The starting design is a 63-residue minibinder with three helices, modelled against an integrase SAM-like N-terminal domain-containing protein from Microbulbifer.

Target sequence: MSQRTSLQHVKSDIGTIIRHRRGKRRTTNLNREKLMMRIAEKVLRKFHTRPKAWELEHMLWLWEEIENTYSATTAYVYKTVAREIAEYYGQWSYVAPYLNTTSPKQSTAVSLLETSCAEAPDTTREGP

Starting design: SEEDDDGSPPVTPEQYAKLERLAKDGNSAADVAEVAALIEQNERAFDAYVRLMDALGDPPAPN

Computed backbone of the complex, before any changes:
Amino acid sequence: MSQRTSLQHVKSDIGTIIRHRRGKRRTTNLNREKLMMRIAEKVLRKFHTRPKAWELEHMLWLWEEIENTYSATTAYVYKTVAREIAEYYGQWSYVAPYLNTTSPKQSTAVSLLETSCAEAPDTTREGP
Amino acid sequence: SEEDDDGSPPVTPEQYAKLERLAKDGNSAADVAEVAALIEQNERAFDAYVRLMDALGDPPAPN
């Protein structure tokens, strides 16, 4: 049993992201933070993992959870929030190609999420 | 200064109607791409959609 991850760890990781979003509307930051907390709490409950420790397994589960829980538009909104978290902590570039293989709805929203990804992943390269 | 006017235009009534329709009935494929792009590009549209999500509850997942 490794370290216990708590809600306070999640709040800290998300607070760090929000502080980095300087120059955005205050209302928008409050809304992004609220949505970030919602999805990070889902991952915390399922895996006991904080945002900065998210890995491919967590993102794959989260994508399925969002698609199975919400409408296409609401799912898109939550996916943009999850993408922002993964981008901040350096995970997005290696997880994004695998998320495309879940065959998301044929919408421009999915294309926007994939702007930096190839379709088929060629072994994830995580790191510098 | 005008910190609230940081490049996000107001949501038009037409745009708001699309946001509301998708928050109520999330299976309208015709609007999803347009609304997704709007939400990504316009902070006021994102904020409006979040308020609608909370006010109306999340619509059910598509089949």

The binder's helix 3 supplies most of the interface. Its F46, Y49, V50 and M53 cover a patch around target L35, T74 and V77, while its E43, D47 and D54 pair with lysines and arginines on either side. Helices 1 and 2 meet the target around A72, T73 and Y76.

All structures and outcomes here come from a structural model, so they are plausible predictions that no measurement has checked. Each mutant is made from, and compared with, the best design so far, called the working design. Substitutions always refer to the binder.

## Mutant 1: F46R

F46, on helix 3, nestles among target T28, N31, R32, L35 and V77. With arginine in its place, the mutant comes out far behind in the prediction and is dropped. The model cannot place it reliably on the target. The substitution probably removes central aromatic packing and pushes a positive charge into a partly nonpolar pocket beside target R32.

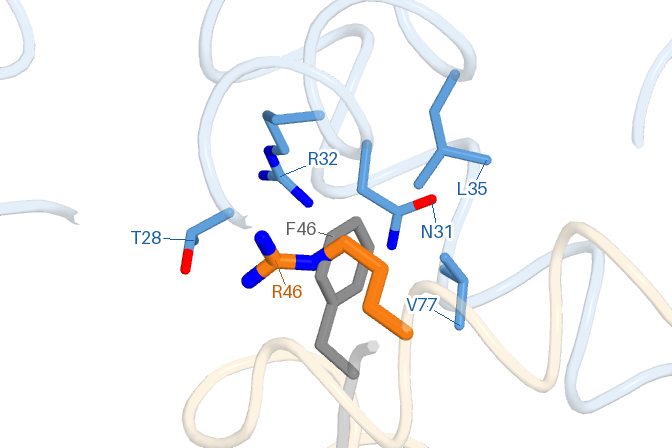
F46R among target T28, N31, R32, L35 and V77, with the old side chain gray, the new one orange and target residues blue. Each close-up shows one of several predicted models, with close polar atoms joined by dashes; only those that persist from model to model count as bonds in the text.

## Mutant 2: D4E

D4E lengthens an acidic side chain in the N-terminal loop that has no lasting contact with the target. The prediction comes out level, and D4 stays. Glutamate finds no steady partner either, so the extra reach appears to add nothing.

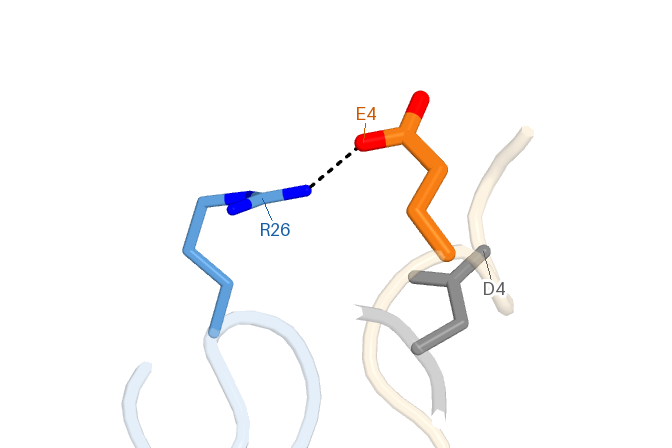
D4E near target R26, with the old binder laid onto the new pose.

## Mutant 3: P62L

P62, in the C-terminal tail, only grazes target E67 and Y70. Leucine here comes out about even with the working design and is not kept. It makes no consistent contact, perhaps because the tail is too mobile to hold it against the target.

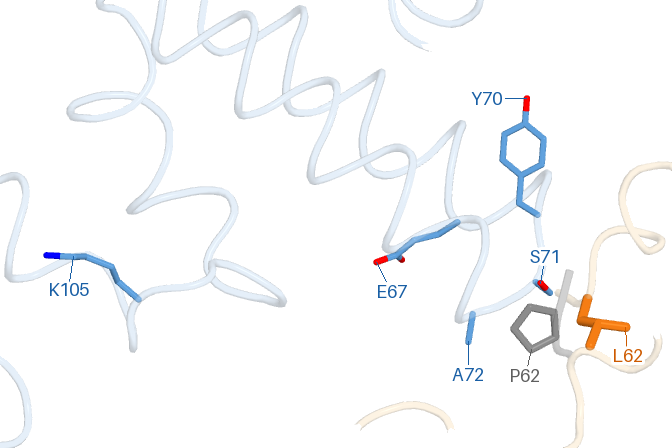
P62L with target E67, Y70, S71, A72 and K105.

## Mutant 4: A36I

A36 on helix 2 rests against target Y76, and A36I gives it a larger, branched side chain. The prediction is essentially unchanged, so alanine remains. Isoleucine meets the same tyrosine and nothing new, which suggests room for bulk but no pocket to fill.

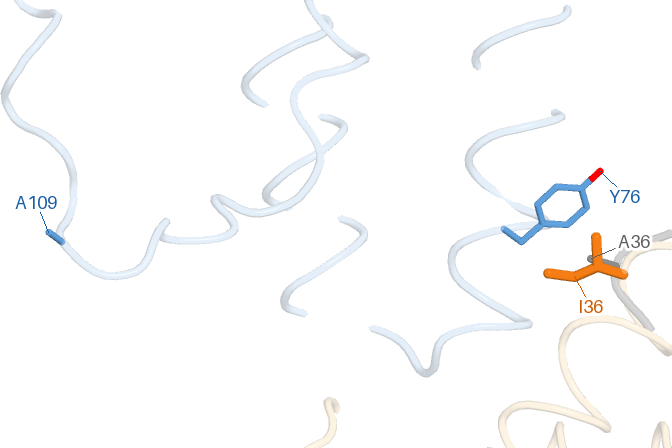
A36I beside target Y76 and A109.

## Mutant 5: D54E

D54 on helix 3 forms salt bridges with target K34 and R38. Lengthened to glutamate, it comes out level in the prediction, and the working design keeps D54. Glutamate holds the bridge to target R38 but loses the one to K34. A negative charge near this basic pair may matter more than its exact geometry.

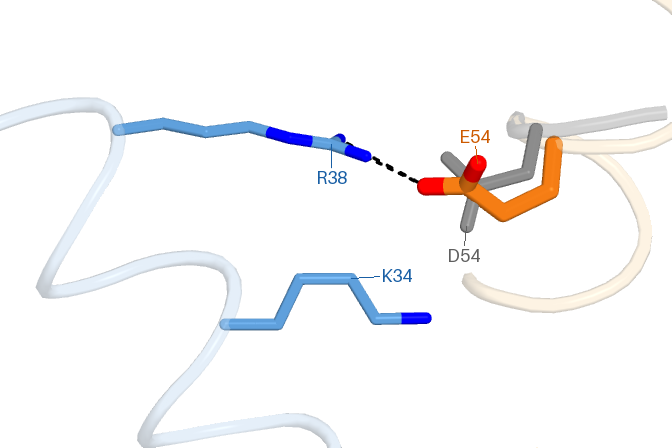
D54E facing target K34 and R38.

## Mutant 6: L22F

L22F puts an aromatic ring on helix 1, where leucine leans on target T73. The mutant comes out behind in the prediction and is set aside. F22 still touches that threonine, and binder A33 and P60 gain contacts with target L112 and R38, respectively. These contacts do not explain the setback, though the ring may fit the space less well than leucine.

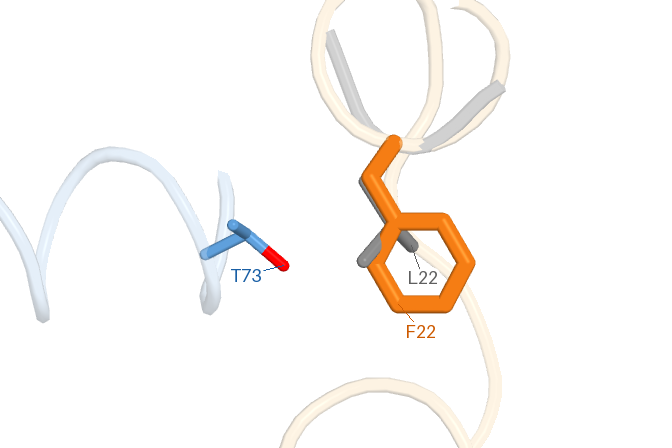
L22F at target T73, with the old binder laid onto the new pose.

## Mutant 7: L22E

The same leucine against target T73 now becomes glutamate. This mutant comes out far behind, with no dependable placement on the target, and L22 stays. A carboxylate is costly to shield from water, so it may disrupt either this contact or the packing of the binder's own helices.

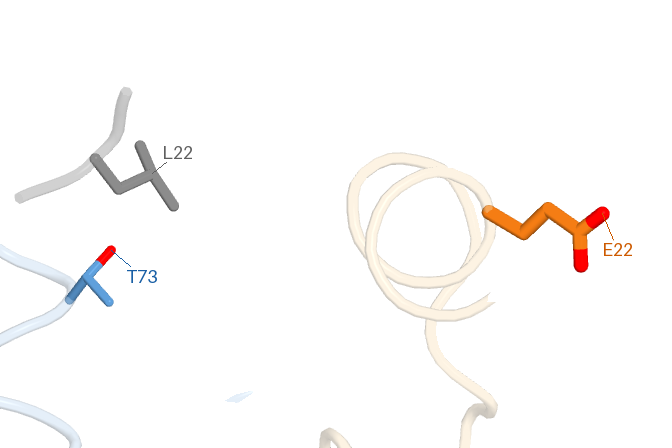
L22E at target T73, with the mutant laid onto the earlier design's pose.

## Mutant 8: D47Q

D47 on helix 3 makes a salt bridge with target R25, lies against T27 and T28, and hydrogen bonds to T28 and N31. Glutamine in its place comes out far behind in the prediction and is discarded. The modelled complex is too uncertain to read contacts from. A longer, neutral side chain cannot make the salt bridge and probably misaligns the hydrogen bonds too.

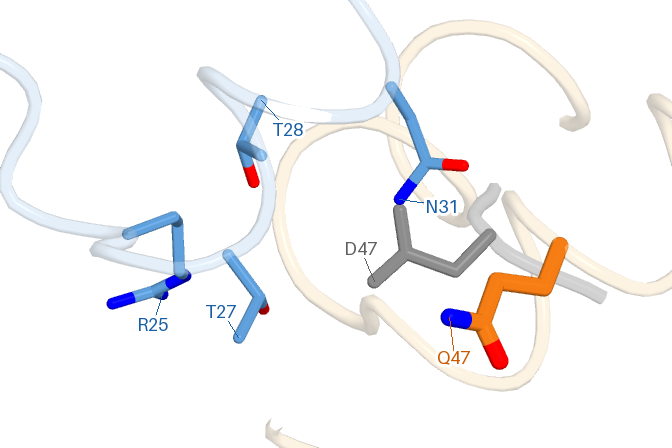
D47Q among target R25, T27, T28 and N31.

## Mutant 9: E43K

E43, near the start of helix 3, touches target K24, R25 and T28, with a salt bridge to K24 and a hydrogen bond to the R25 backbone. E43K reverses its charge. In the prediction the mutant comes out far behind, and it is not carried forward. No trustworthy bound arrangement emerges, plausibly because a long, positive side chain is repelled by target K24 and R25.

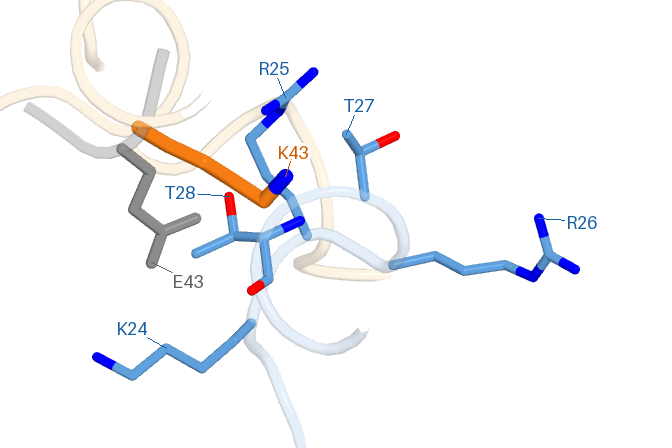
E43K with target K24, R25, R26, T27 and T28, the mutant laid onto the earlier design's pose.

## Mutant 10: A36K

A36K places a lysine where alanine meets target Y76. The two designs come out about even, and A36 is retained. Lysine keeps the tyrosine contact, while binder V32 loses touch with target A72. Since isoleucine is also tolerated, the position is probably open enough for a long side chain to reach water.

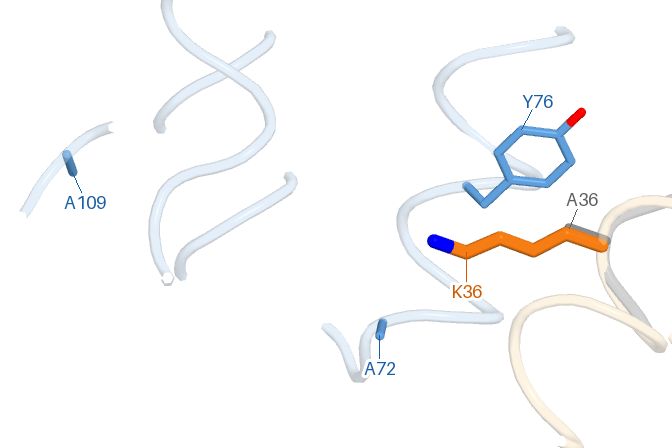
A36K with target A72, Y76 and A109.

## Mutant 11: E43S

E43S puts a small, neutral serine in place of the glutamate that contacts target K24, R25 and T28. The mutant comes out ahead in the prediction and becomes the working design. S43 touches only target T28, so the old salt bridge and backbone hydrogen bond appear dispensable. A compact side chain may sit more easily here than either glutamate or lysine.

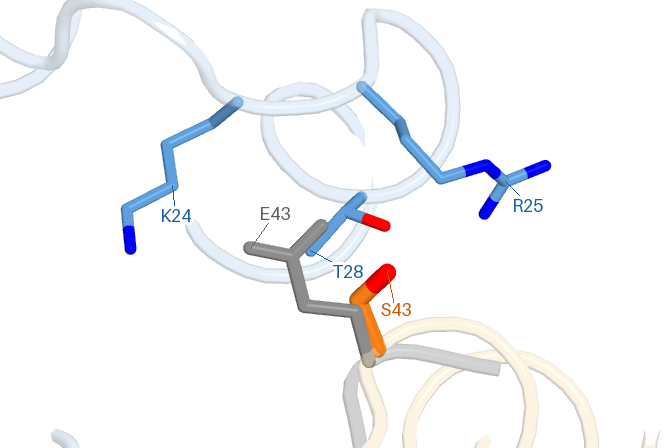
E43S beside target K24, R25 and T28.

## Mutant 12: L22F

With S43 in place, phenylalanine is again substituted for the leucine next to target T73. It comes out behind in the prediction, and leucine stays. F22 keeps the threonine contact and adds a backbone hydrogen bond to target S71, while binder D4 reaches target R25 and binder M53 reaches target L35. Once more the added contacts do not account for the result, which may reflect a preference for leucine's shape.

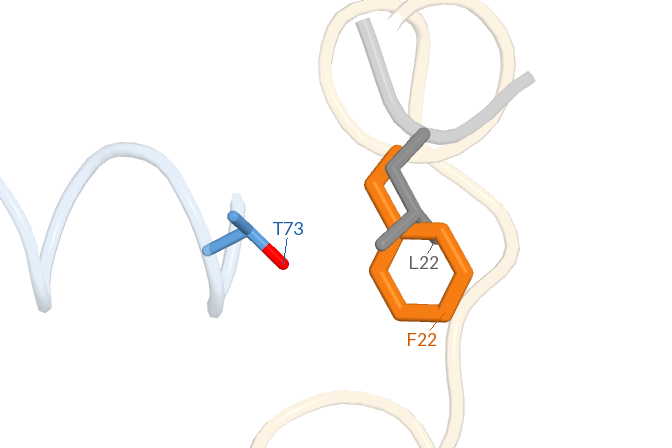
L22F next to target T73.

## Mutant 13: F46L

F46L sets a smaller nonpolar side chain in the pocket where phenylalanine touches target T28, N31, R32, L35 and V77. The mutant comes out far behind the working design, which keeps F46. Leucine reaches only target R32. Taken with F46R, this suggests that the pocket needs a broad ring to span it, and that nonpolar character alone is insufficient.

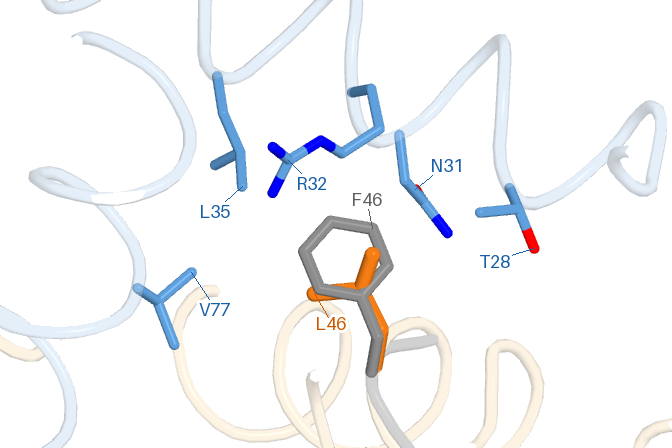
F46L among target T28, N31, R32, L35 and V77.

## Mutant 14: S43P

S43, which rests on target T28, becomes proline. This substitution comes out far ahead in the prediction and enters the working design. P43 keeps the same contact. Elsewhere, binder D4 now lies against target R25 and hydrogen bonds to the backbone and side chain of target T27, while binder I39 leaves target V77.

Proline is compact and often suits the first turn of a helix, where the backbone has no need of an amide hydrogen for helical bonding. It may steady the start of helix 3 and help the N-terminal loop settle on the target.

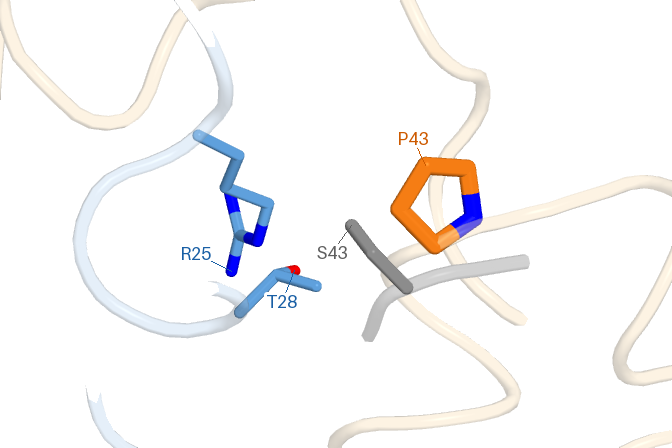
S43P beside target R25 and T28.

## Mutant 15: N27D

In the working design, N27 in the loop between helices 1 and 2 hydrogen bonds to the backbone of target A72. Aspartate comes out behind in the prediction and is not adopted. D27 has no steady partner, and backbone hydrogen bonds also vanish from binder L22 to target T73 and from binder G26 to target A72 and T73, although binder I39 regains target V77. Aspartate lacks asparagine's side-chain donor, and losing it likely loosens the whole loop.

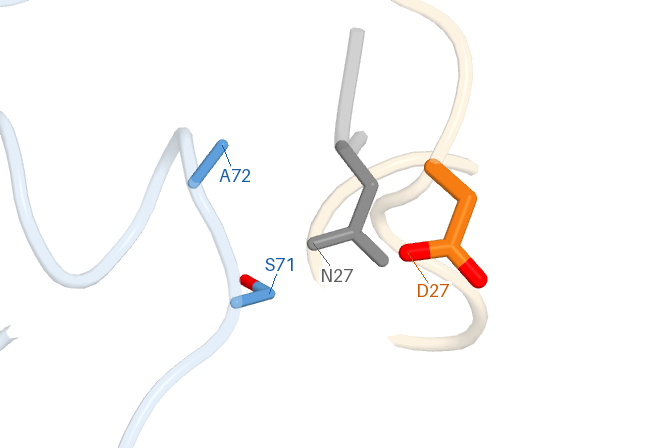
N27D near target S71 and A72.

## Mutant 16: A29V

A29 on helix 2 sits against target T108. Changing it to valine leaves the prediction about where it was, and alanine stays. V29 has no persistent contact with the target, so this touch at the rim probably contributes little.

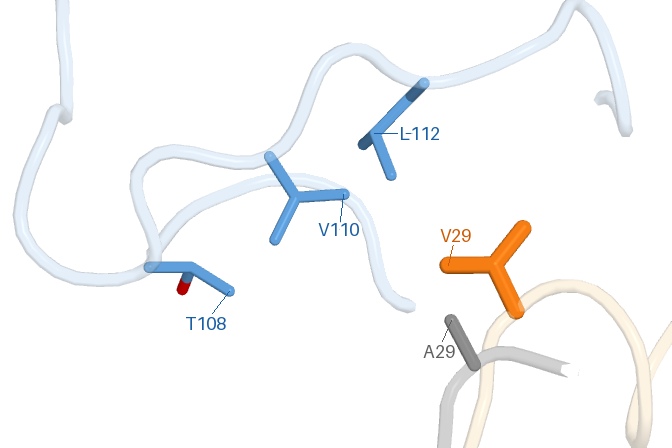
A29V with target T108, V110 and L112.

## Mutant 17: D31Q

D31Q removes a charge from helix 2, where aspartate just brushes target T73. The mutant comes out level and is not kept. Glutamine skims the same threonine, suggesting that this charge matters little to the interface.

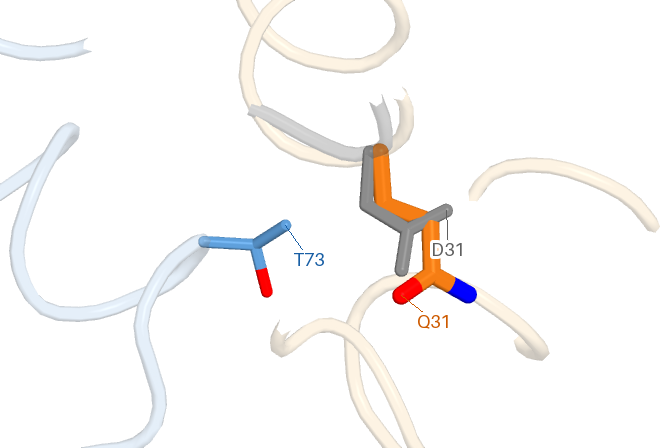
D31Q near target T73.

## Mutant 18: M53L

M53 on helix 3 lies across target T74 and Y78. With leucine, the prediction shows no clear difference, and methionine remains. The shorter side chain keeps target T74 but no longer reaches Y78. Some nonpolar cover here seems to be enough.

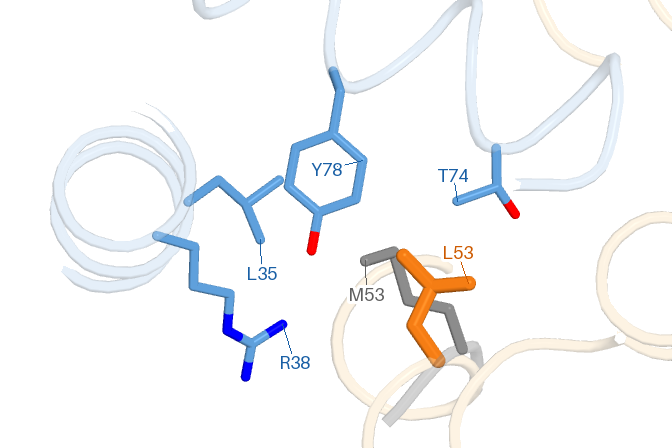
M53L among target L35, R38, T74 and Y78.

## Mutant 19: A29Q

A29Q replaces the alanine against target T108 with a longer, polar side chain. It comes out behind in the prediction, so A29 stays. Glutamine makes only glancing contact with that threonine. Valine gives up the contact without penalty, so the cost more likely lies in glutamine's length or polarity.

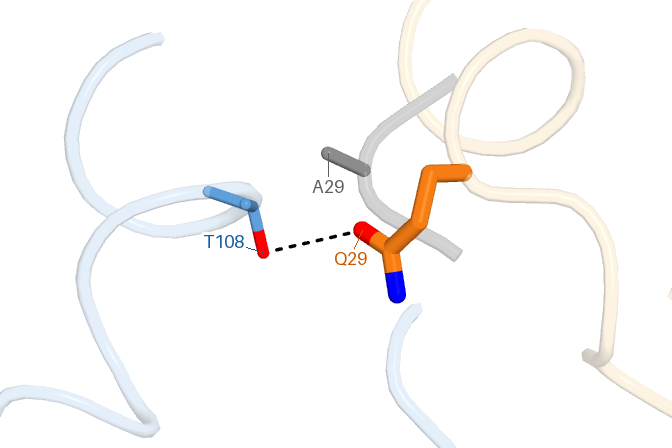
A29Q beside target T108.

## The final design

The best design overall is mutant 14. It differs from the start only by E43P, reached through serine, yet it comes out far ahead of the start in the prediction, with a confidently modelled interface.

Final sequence: SEEDDDGSPPVTPEQYAKLERLAKDGNSAADVAEVAALIEQNPRAFDAYVRLMDALGDPPAPN

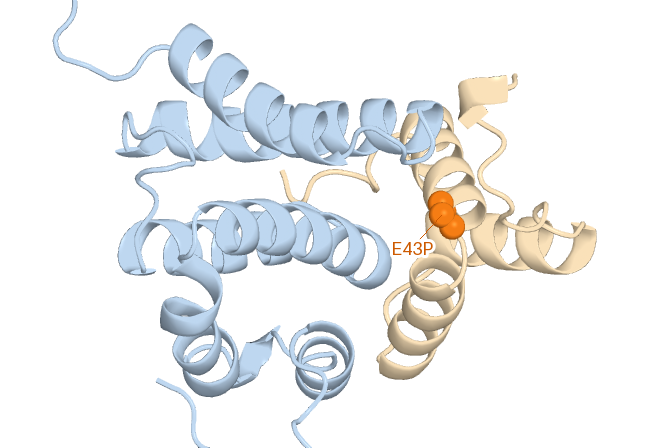
The whole final complex, with the target pale blue, the binder pale orange and the E43P side chain as orange spheres.

## What this target wants

The predictions favor an interface carried by helix 3, with phenylalanine at binder position 46 filling the pocket between target T28, L35 and V77, and aspartate at 47 engaging target R25, T28 and N31. Binder Y49 and V50 extend this face, though neither is varied here. At position 43 they favor a compact, neutral residue, proline above serine, even at the price of a salt bridge.

Around target A72 and T73, the predictions favor leucine at binder position 22 and a hydrogen-bonding asparagine at 27. Other binder positions are more forgiving: 36 takes isoleucine or lysine, 53 leucine, 54 either acid and 29 alanine or valine, while the substitutions tried at 4, 31 and 62 make little difference.

For predicted binding, the things to avoid are positive charge at 43 or 46 against this basic surface, a smaller side chain at 46, glutamine at 47 or 29, an acid at 22 or 27, and phenylalanine at 22.